The target was a lipocalin-like domain-containing protein from Rufibacter.

Target sequence: MLKKSYLLTILAAFVLVFTSCDKDKDKDGEVTPRIDVSQLEKNEWKVTGHIVTATGQEDYDAIEEDYGGDIFASFDGEGEYYLTTESNGSSEFDGSYDVKDEKITWDFPLSIMGQLKGEEESTYTIDKLDKNTFKIVSTATINKVKVTETITFSAE

Starting nanobody, numbered sequentially along the chain: QVQLVESGGGLVQAGGSLRLSCAASGFTVSSAAMAWYRQAPGKEREWVAAITRRRSRTRYADSVKGRFTISRDNAKNTVYLQMNSLKPEDTAVYYCNVLLPAGAFRLVEYWGQGTQVTVSA

All structures here were modeled, so every effect on binding is a prediction and not a measurement.

## Mutant 1: R53K + N97L

R53K + N97L ranked far worse than the starting design, the first baseline. In CDR2, R53 had hydrogen-bonded to target D94 and formed a salt bridge with target D107. In CDR3, N97 had hydrogen-bonded to target S91. Lysine keeps the charge but offers fewer hydrogen-bonding groups, and leucine's side chain offers none. The mutant could not be placed reliably on the target, and either change may have been responsible.

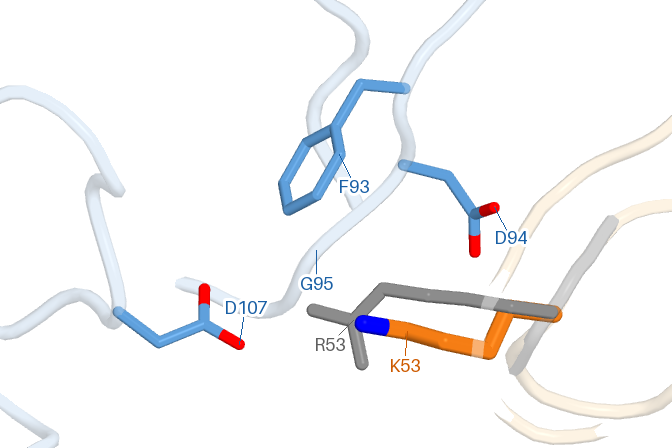
R53K laid onto the baseline pose near target D94 and D107, with the old side chain gray, the new one orange and target residues blue. Only one of the repeated predictions is pictured each time, with dashes for its possible hydrogen bonds; the text follows the consensus of the predictions, so the two can differ.

## Mutant 2: L99M + F105L

Two CDR3 changes, L99M + F105L, gave a large predicted loss. L99 had rested against target S91 and E92, and F105 against D66, I112 and Q115 in the target's helices. Both replacements stayed hydrophobic, yet no dependable binding mode emerged, suggesting that shape mattered at one or both sites.

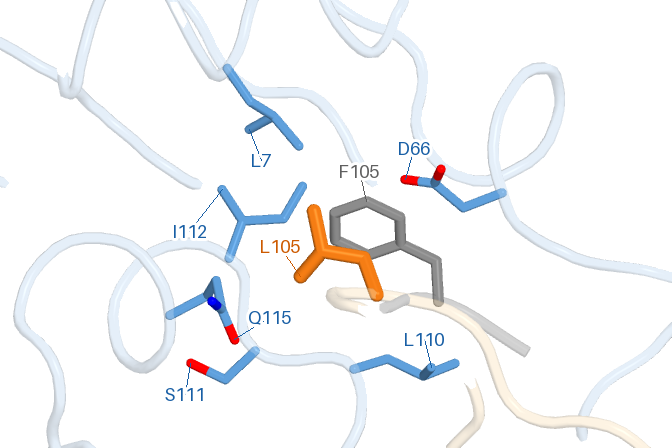
F105L with target D66, L110, I112 and Q115.

## Mutant 3: S56G + A104P

With S56G + A104P, the nanobody ranked far worse. S56 in CDR2 had no persistent target contact, whereas the backbone of A104 in CDR3 had hydrogen-bonded to target Q115. Proline restricts the backbone and removes its amide hydrogen, while glycine loosens it. Either could have disturbed a loop, but the mutant's placement was too uncertain to tell.

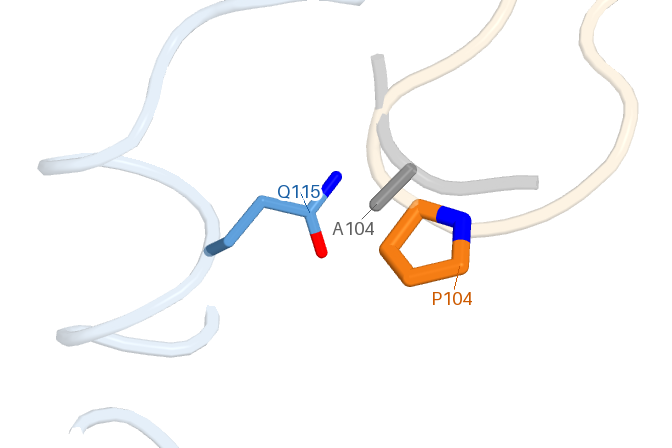
A104P with target Q115.

## Mutant 4: A32G + F105M

A32G + F105M ranked better and became the baseline. Position 32 in CDR1 made no lasting contact before or after. M105 kept phenylalanine's contacts with target D66 and I112, gave up Q115 and added Y67 and L110. Binder R53 and L99 also gained packing against target F93. Flexible methionine may have fitted this largely hydrophobic patch better than a rigid ring, though an indirect contribution from G32 could not be excluded.

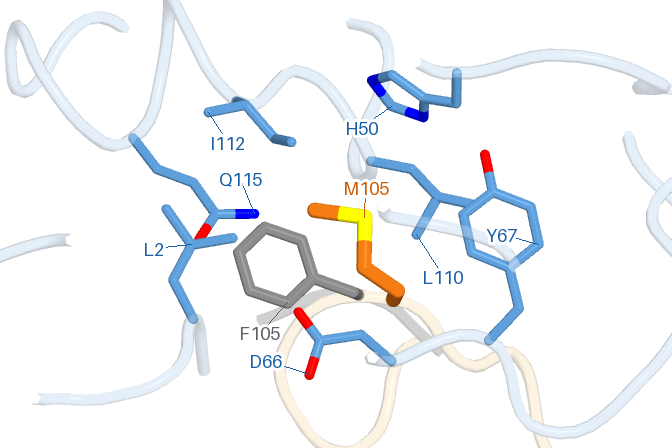
F105M with target D66, Y67, L110, I112 and Q115.

## Mutant 5: R53W + R106Y

A large predicted loss followed R53W + R106Y. R53 had lain against target F93 and D94 while pairing with target D107, and R106 in CDR3 had touched target G68. Tryptophan cannot form that salt bridge, and both changes put rigid rings in place of flexible, charged chains. No convincing complex was modeled, leaving their separate effects unknown.

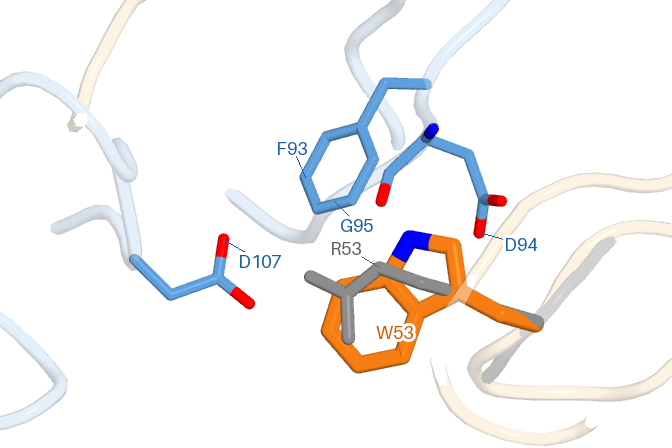
R53W laid onto the baseline pose near target F93, D94 and D107.

## Mutant 6: S31L + E109D

The S31L + E109D mutant ranked worse. Position 31 in CDR1 only grazed target F93 with either side chain. In CDR3, D109 kept glutamate's hydrogen bond to target S91 but no longer packed against it, plausibly because aspartate is one carbon shorter. Binder A104 picked up a contact with target L2, but the baseline stayed ahead.

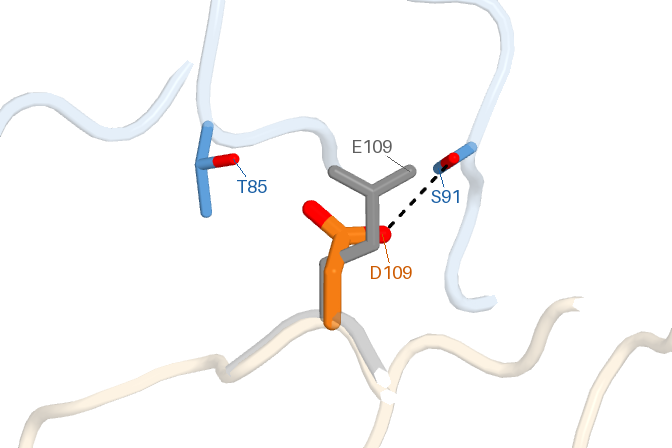
E109D with target T85 and S91.

## Mutant 7: N97F + A104Y

N97F + A104Y brought a predicted loss. F97 packed against target S91 where asparagine had hydrogen-bonded, and Y104 traded the backbone bond to target Q115 for contacts with target K4 and L7.

The effects spread. Framework Y37 lost its bond to the backbone of target S91, binder L99 lost contact with that serine, and binder R57 lost its salt bridge to target E80. Binder A33 reached target F93, and binder E109 bonded to target T85 but came close to the like charge of target E86. The added packing apparently did not repay the disrupted polar contacts.

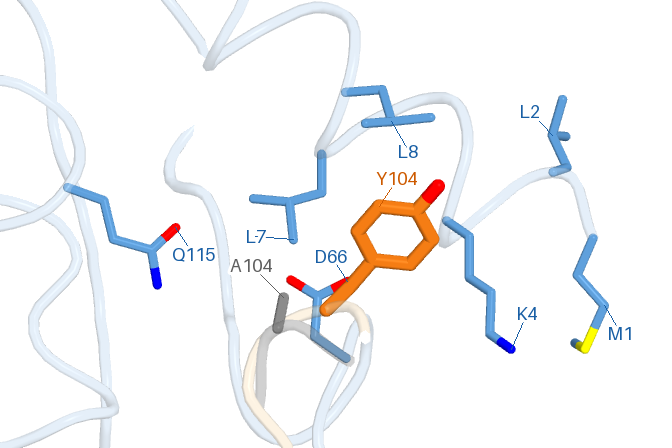
A104Y with target K4, L7 and Q115.

## Mutant 8: S31I

S31I ranked about level with the baseline and was not kept. Isoleucine, like serine, merely brushed target F93, so the extra hydrophobic bulk seemed to find little to bind. This hinted that E109D caused the loss in mutant 6, although leucine and isoleucine need not behave alike.

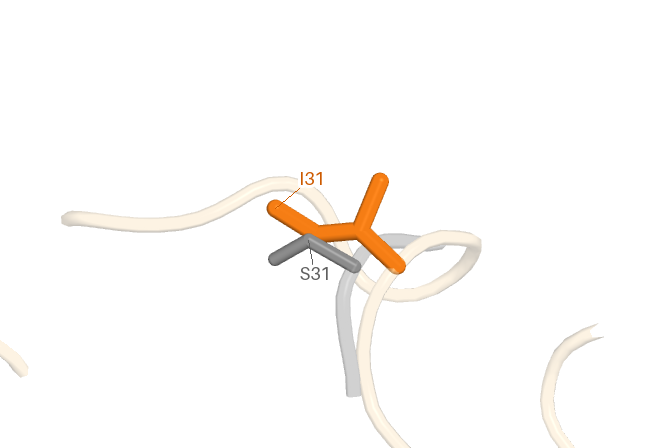
S31I, with no target residue close enough to be drawn.

## Mutant 9: R106I + L107W

Combining R106I + L107W produced a large predicted loss. R106 had contacted target G68, and its CDR3 neighbor L107 had sat on I71 and L83, hydrophobic residues of the target's strands. Tryptophan may have been too large there, or branched isoleucine awkward at 106. Without a trustworthy pose, neither explanation could be checked.

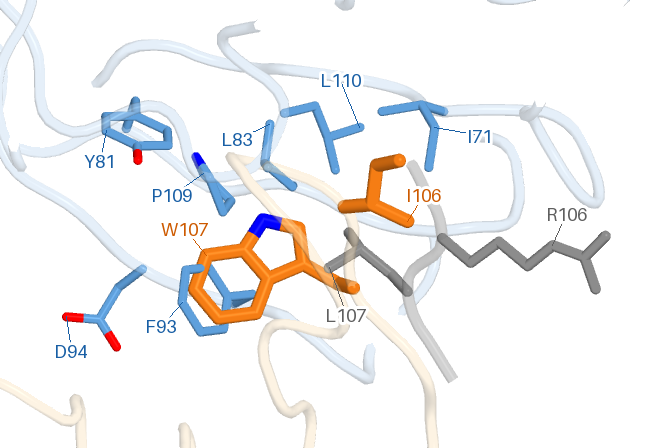
R106I + L107W laid onto the baseline pose near target I71, L83 and F93.

## Mutant 10: L99I + L107F

L99I + L107F ranked far below the baseline. L99 had lain along target S91, E92 and F93, and L107 against target I71 and L83. Isoleucine moves the branch next to the backbone, and phenylalanine adds a broad ring. The model found no clear binding position, again suggesting that hydrophobicity could not substitute for fit.

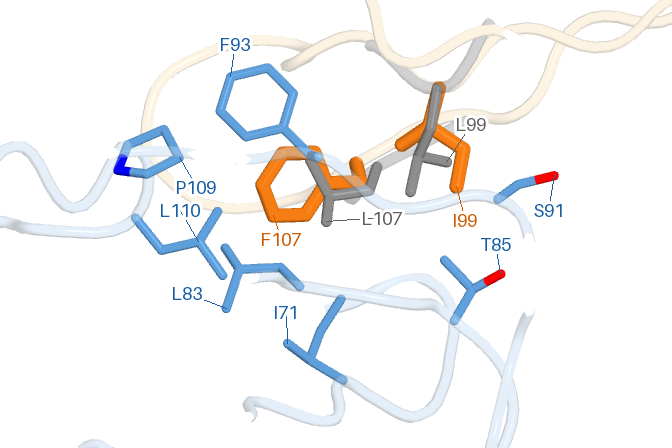
L99I + L107F with target I71, L83, S91 and F93.

## Mutant 11: T52K

T52K left the ranking essentially unchanged and was not carried forward. Threonine in CDR2 had packed against target D94. Lysine kept that contact and added both packing and a hydrogen bond with target Y82, but formed no salt bridge despite the acids nearby. The cost of immobilizing a long side chain may have canceled the added contacts.

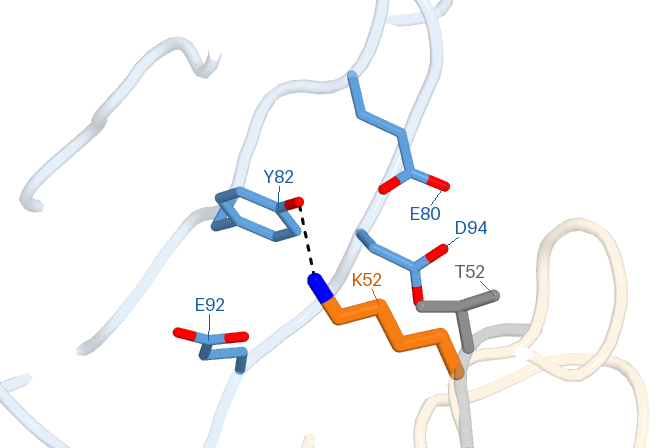
T52K with target E80, Y82, E92 and D94.

## Mutant 12: R57G + M105G

The double glycine mutant R57G + M105G ranked worse. R57 in CDR2 had formed salt bridges with target D76 and E80, and glycine made no lasting contact. G105 only skimmed the patch around target D66, Y67 and L110 that methionine had occupied, and binder A104 lost its backbone bond to target Q115. Charge pairing and packing disappeared together, so their shares of the loss could not be separated.

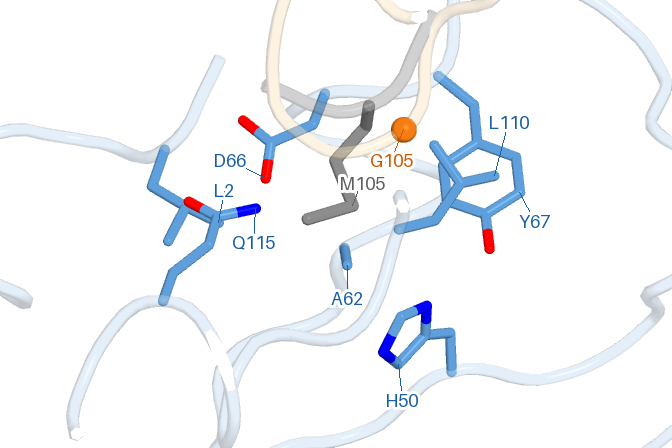
M105G with target D66, Y67, L110 and Q115.

## Mutant 13: R106Q

R106Q alone gave a predicted gain and became the baseline. Arginine had only packed against target G68. Glutamine kept that contact, added target Y67 and hydrogen-bonded to the backbone of target D66. Even on this acidic target, the arginine had made no salt bridge, and a shorter, neutral amide seemed better placed to meet the backbone.

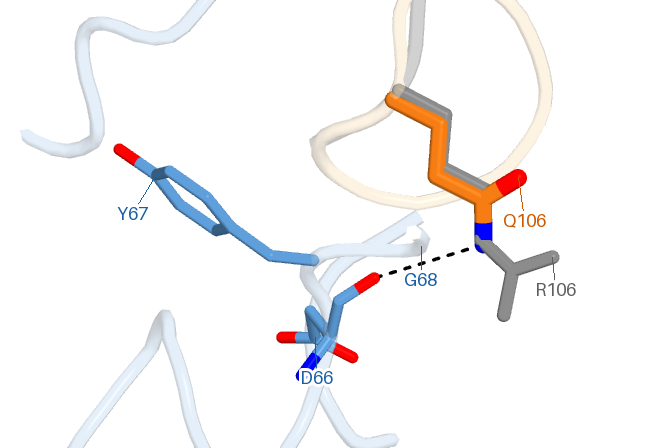
R106Q with target D66, Y67 and G68.

## Mutant 14: R54K + A104G

R54K + A104G ranked better, and both changes joined the baseline. In CDR2, K54 kept the backbone bond to target D94 and the packing on G95, lost S96 and gained a salt bridge with target D107. A104 had by then no stable contact, and G104 restored the backbone bond to target Q115, perhaps through glycine's greater freedom. Binder R57 lost some packing on target E80. Either new polar contact could have driven the gain.

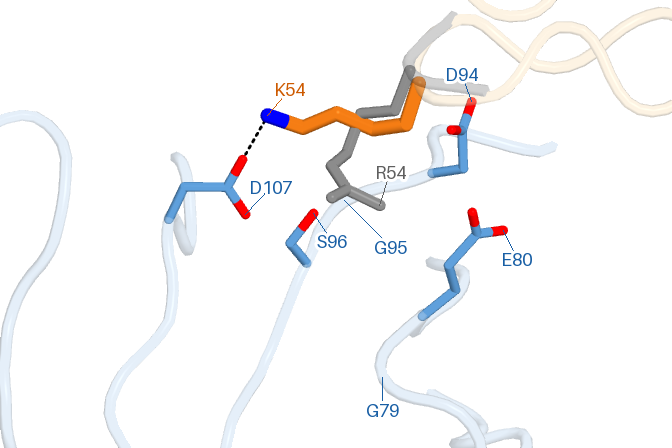
R54K with target D94, G95, S96 and D107.

## Mutant 15: L99E + G103P

For L99E + G103P, the result was a large predicted loss. L99 had packed against target S91 and E92, so glutamate would bring a negative charge beside an acid. G103 in CDR3 had shared a backbone hydrogen bond with target M1, which proline's constrained geometry could disrupt. Both explanations remained inferences, since no reliable complex was obtained.

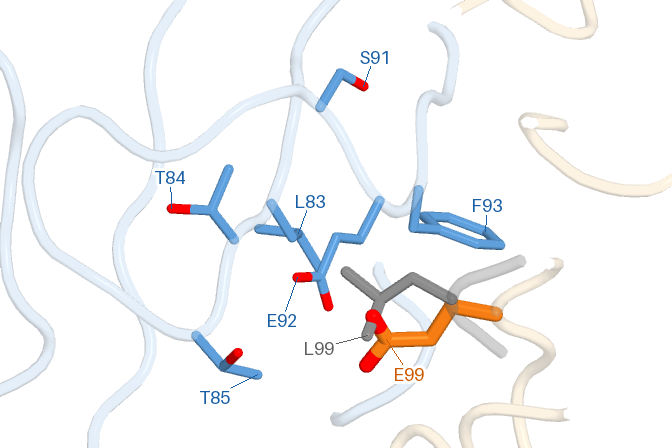
L99E with target S91, E92 and F93.

## Mutant 16: N97A

The single change N97A ranked far worse. Alanine removed the amide that had hydrogen-bonded to target S91, and the nanobody no longer had a well-defined place on the target. This isolated N97 as important, probably for that bond and possibly for supporting CDR3. It also agreed with the losses in the mutants carrying leucine or phenylalanine here.

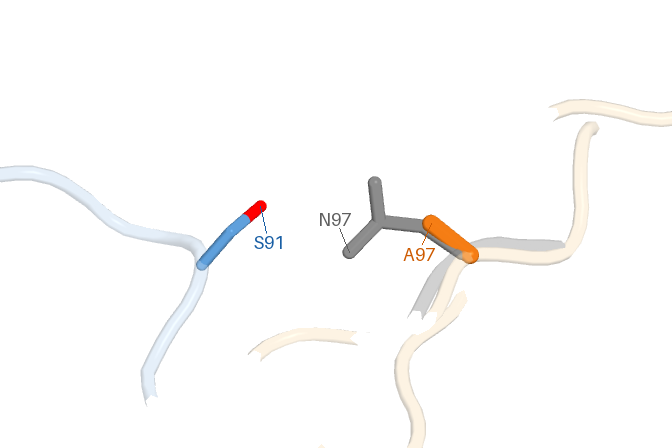
N97A laid onto the baseline pose near target S91.

## Mutant 17: L100F + L107T

L100F + L107T led to a large predicted loss. L100 in CDR3 had made only glancing contact with target F93, while L107 had packed against target I71, L83 and T85. Smaller, polar threonine would probably cover that surface poorly, although the new ring at 100 may also have interfered. The mutant's binding mode remained unresolved.

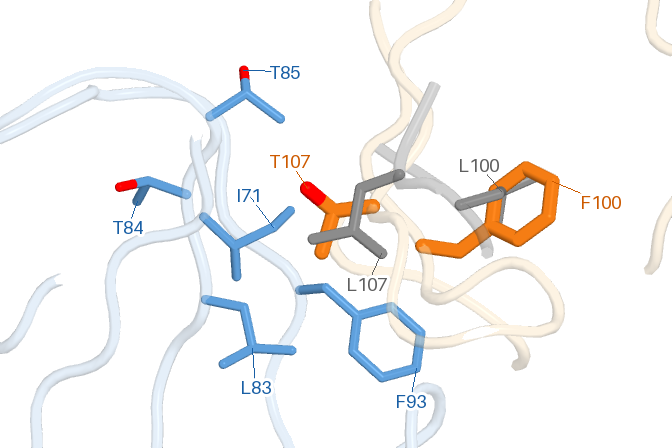
L100F + L107T laid onto the baseline pose near target I71, L83, T85 and F93.

## What the predictions favored

The best design was mutant 14, carrying A32G + R54K + A104G + F105M + R106Q. It ranked far better than the start, and its interface was modeled with confidence.

Final sequence: QVQLVESGGGLVQAGGSLRLSCAASGFTVSSGAMAWYRQAPGKEREWVAAITRKRSRTRYADSVKGRFTISRDNAKNTVYLQMNSLKPEDTAVYYCNVLLPAGGMQLVEYWGQGTQVTVSA

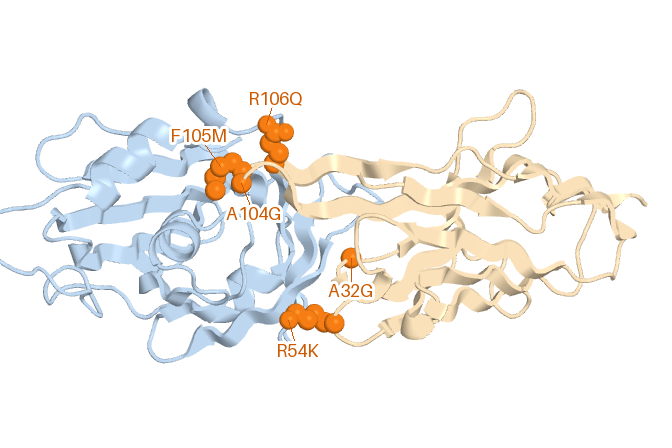
The whole final complex, with the target pale blue, the binder pale orange and side chains that differ from the start as orange spheres.

The predictions favored a positively charged CDR2 facing the target's acids. Binder R53 and K54 paired with target D107 and hydrogen-bonded to D94, R55 paired with target E80, R57 with target D76, E78 and E80, and R59 with target E92. Around target S91 they favored hydrogen-bonding side chains: Y37, E109 and above all N97. Framework Y37 and W47 packed against the adjacent target S90.

In CDR3, the preference was for nonpolar side chains of the appropriate shape: L99 against target S91 and E92, P101 against target F93 and P109, M105 against target Y67, L110 and I112, and L107 against target I71 and L83. Glycines at 103 and 104 made backbone bonds to target M1 and Q115, and the amide of Q106 met the backbone of target D66.

The changes to avoid were removing the amide at 97 and, less certainly because they were tested only in pairs, replacing R53, L99 or L107, shortening E109, stripping the side chains from 57 and 105, or placing proline at 103 or 104. Isoleucine at 31 and lysine at 52 offered no predicted advantage.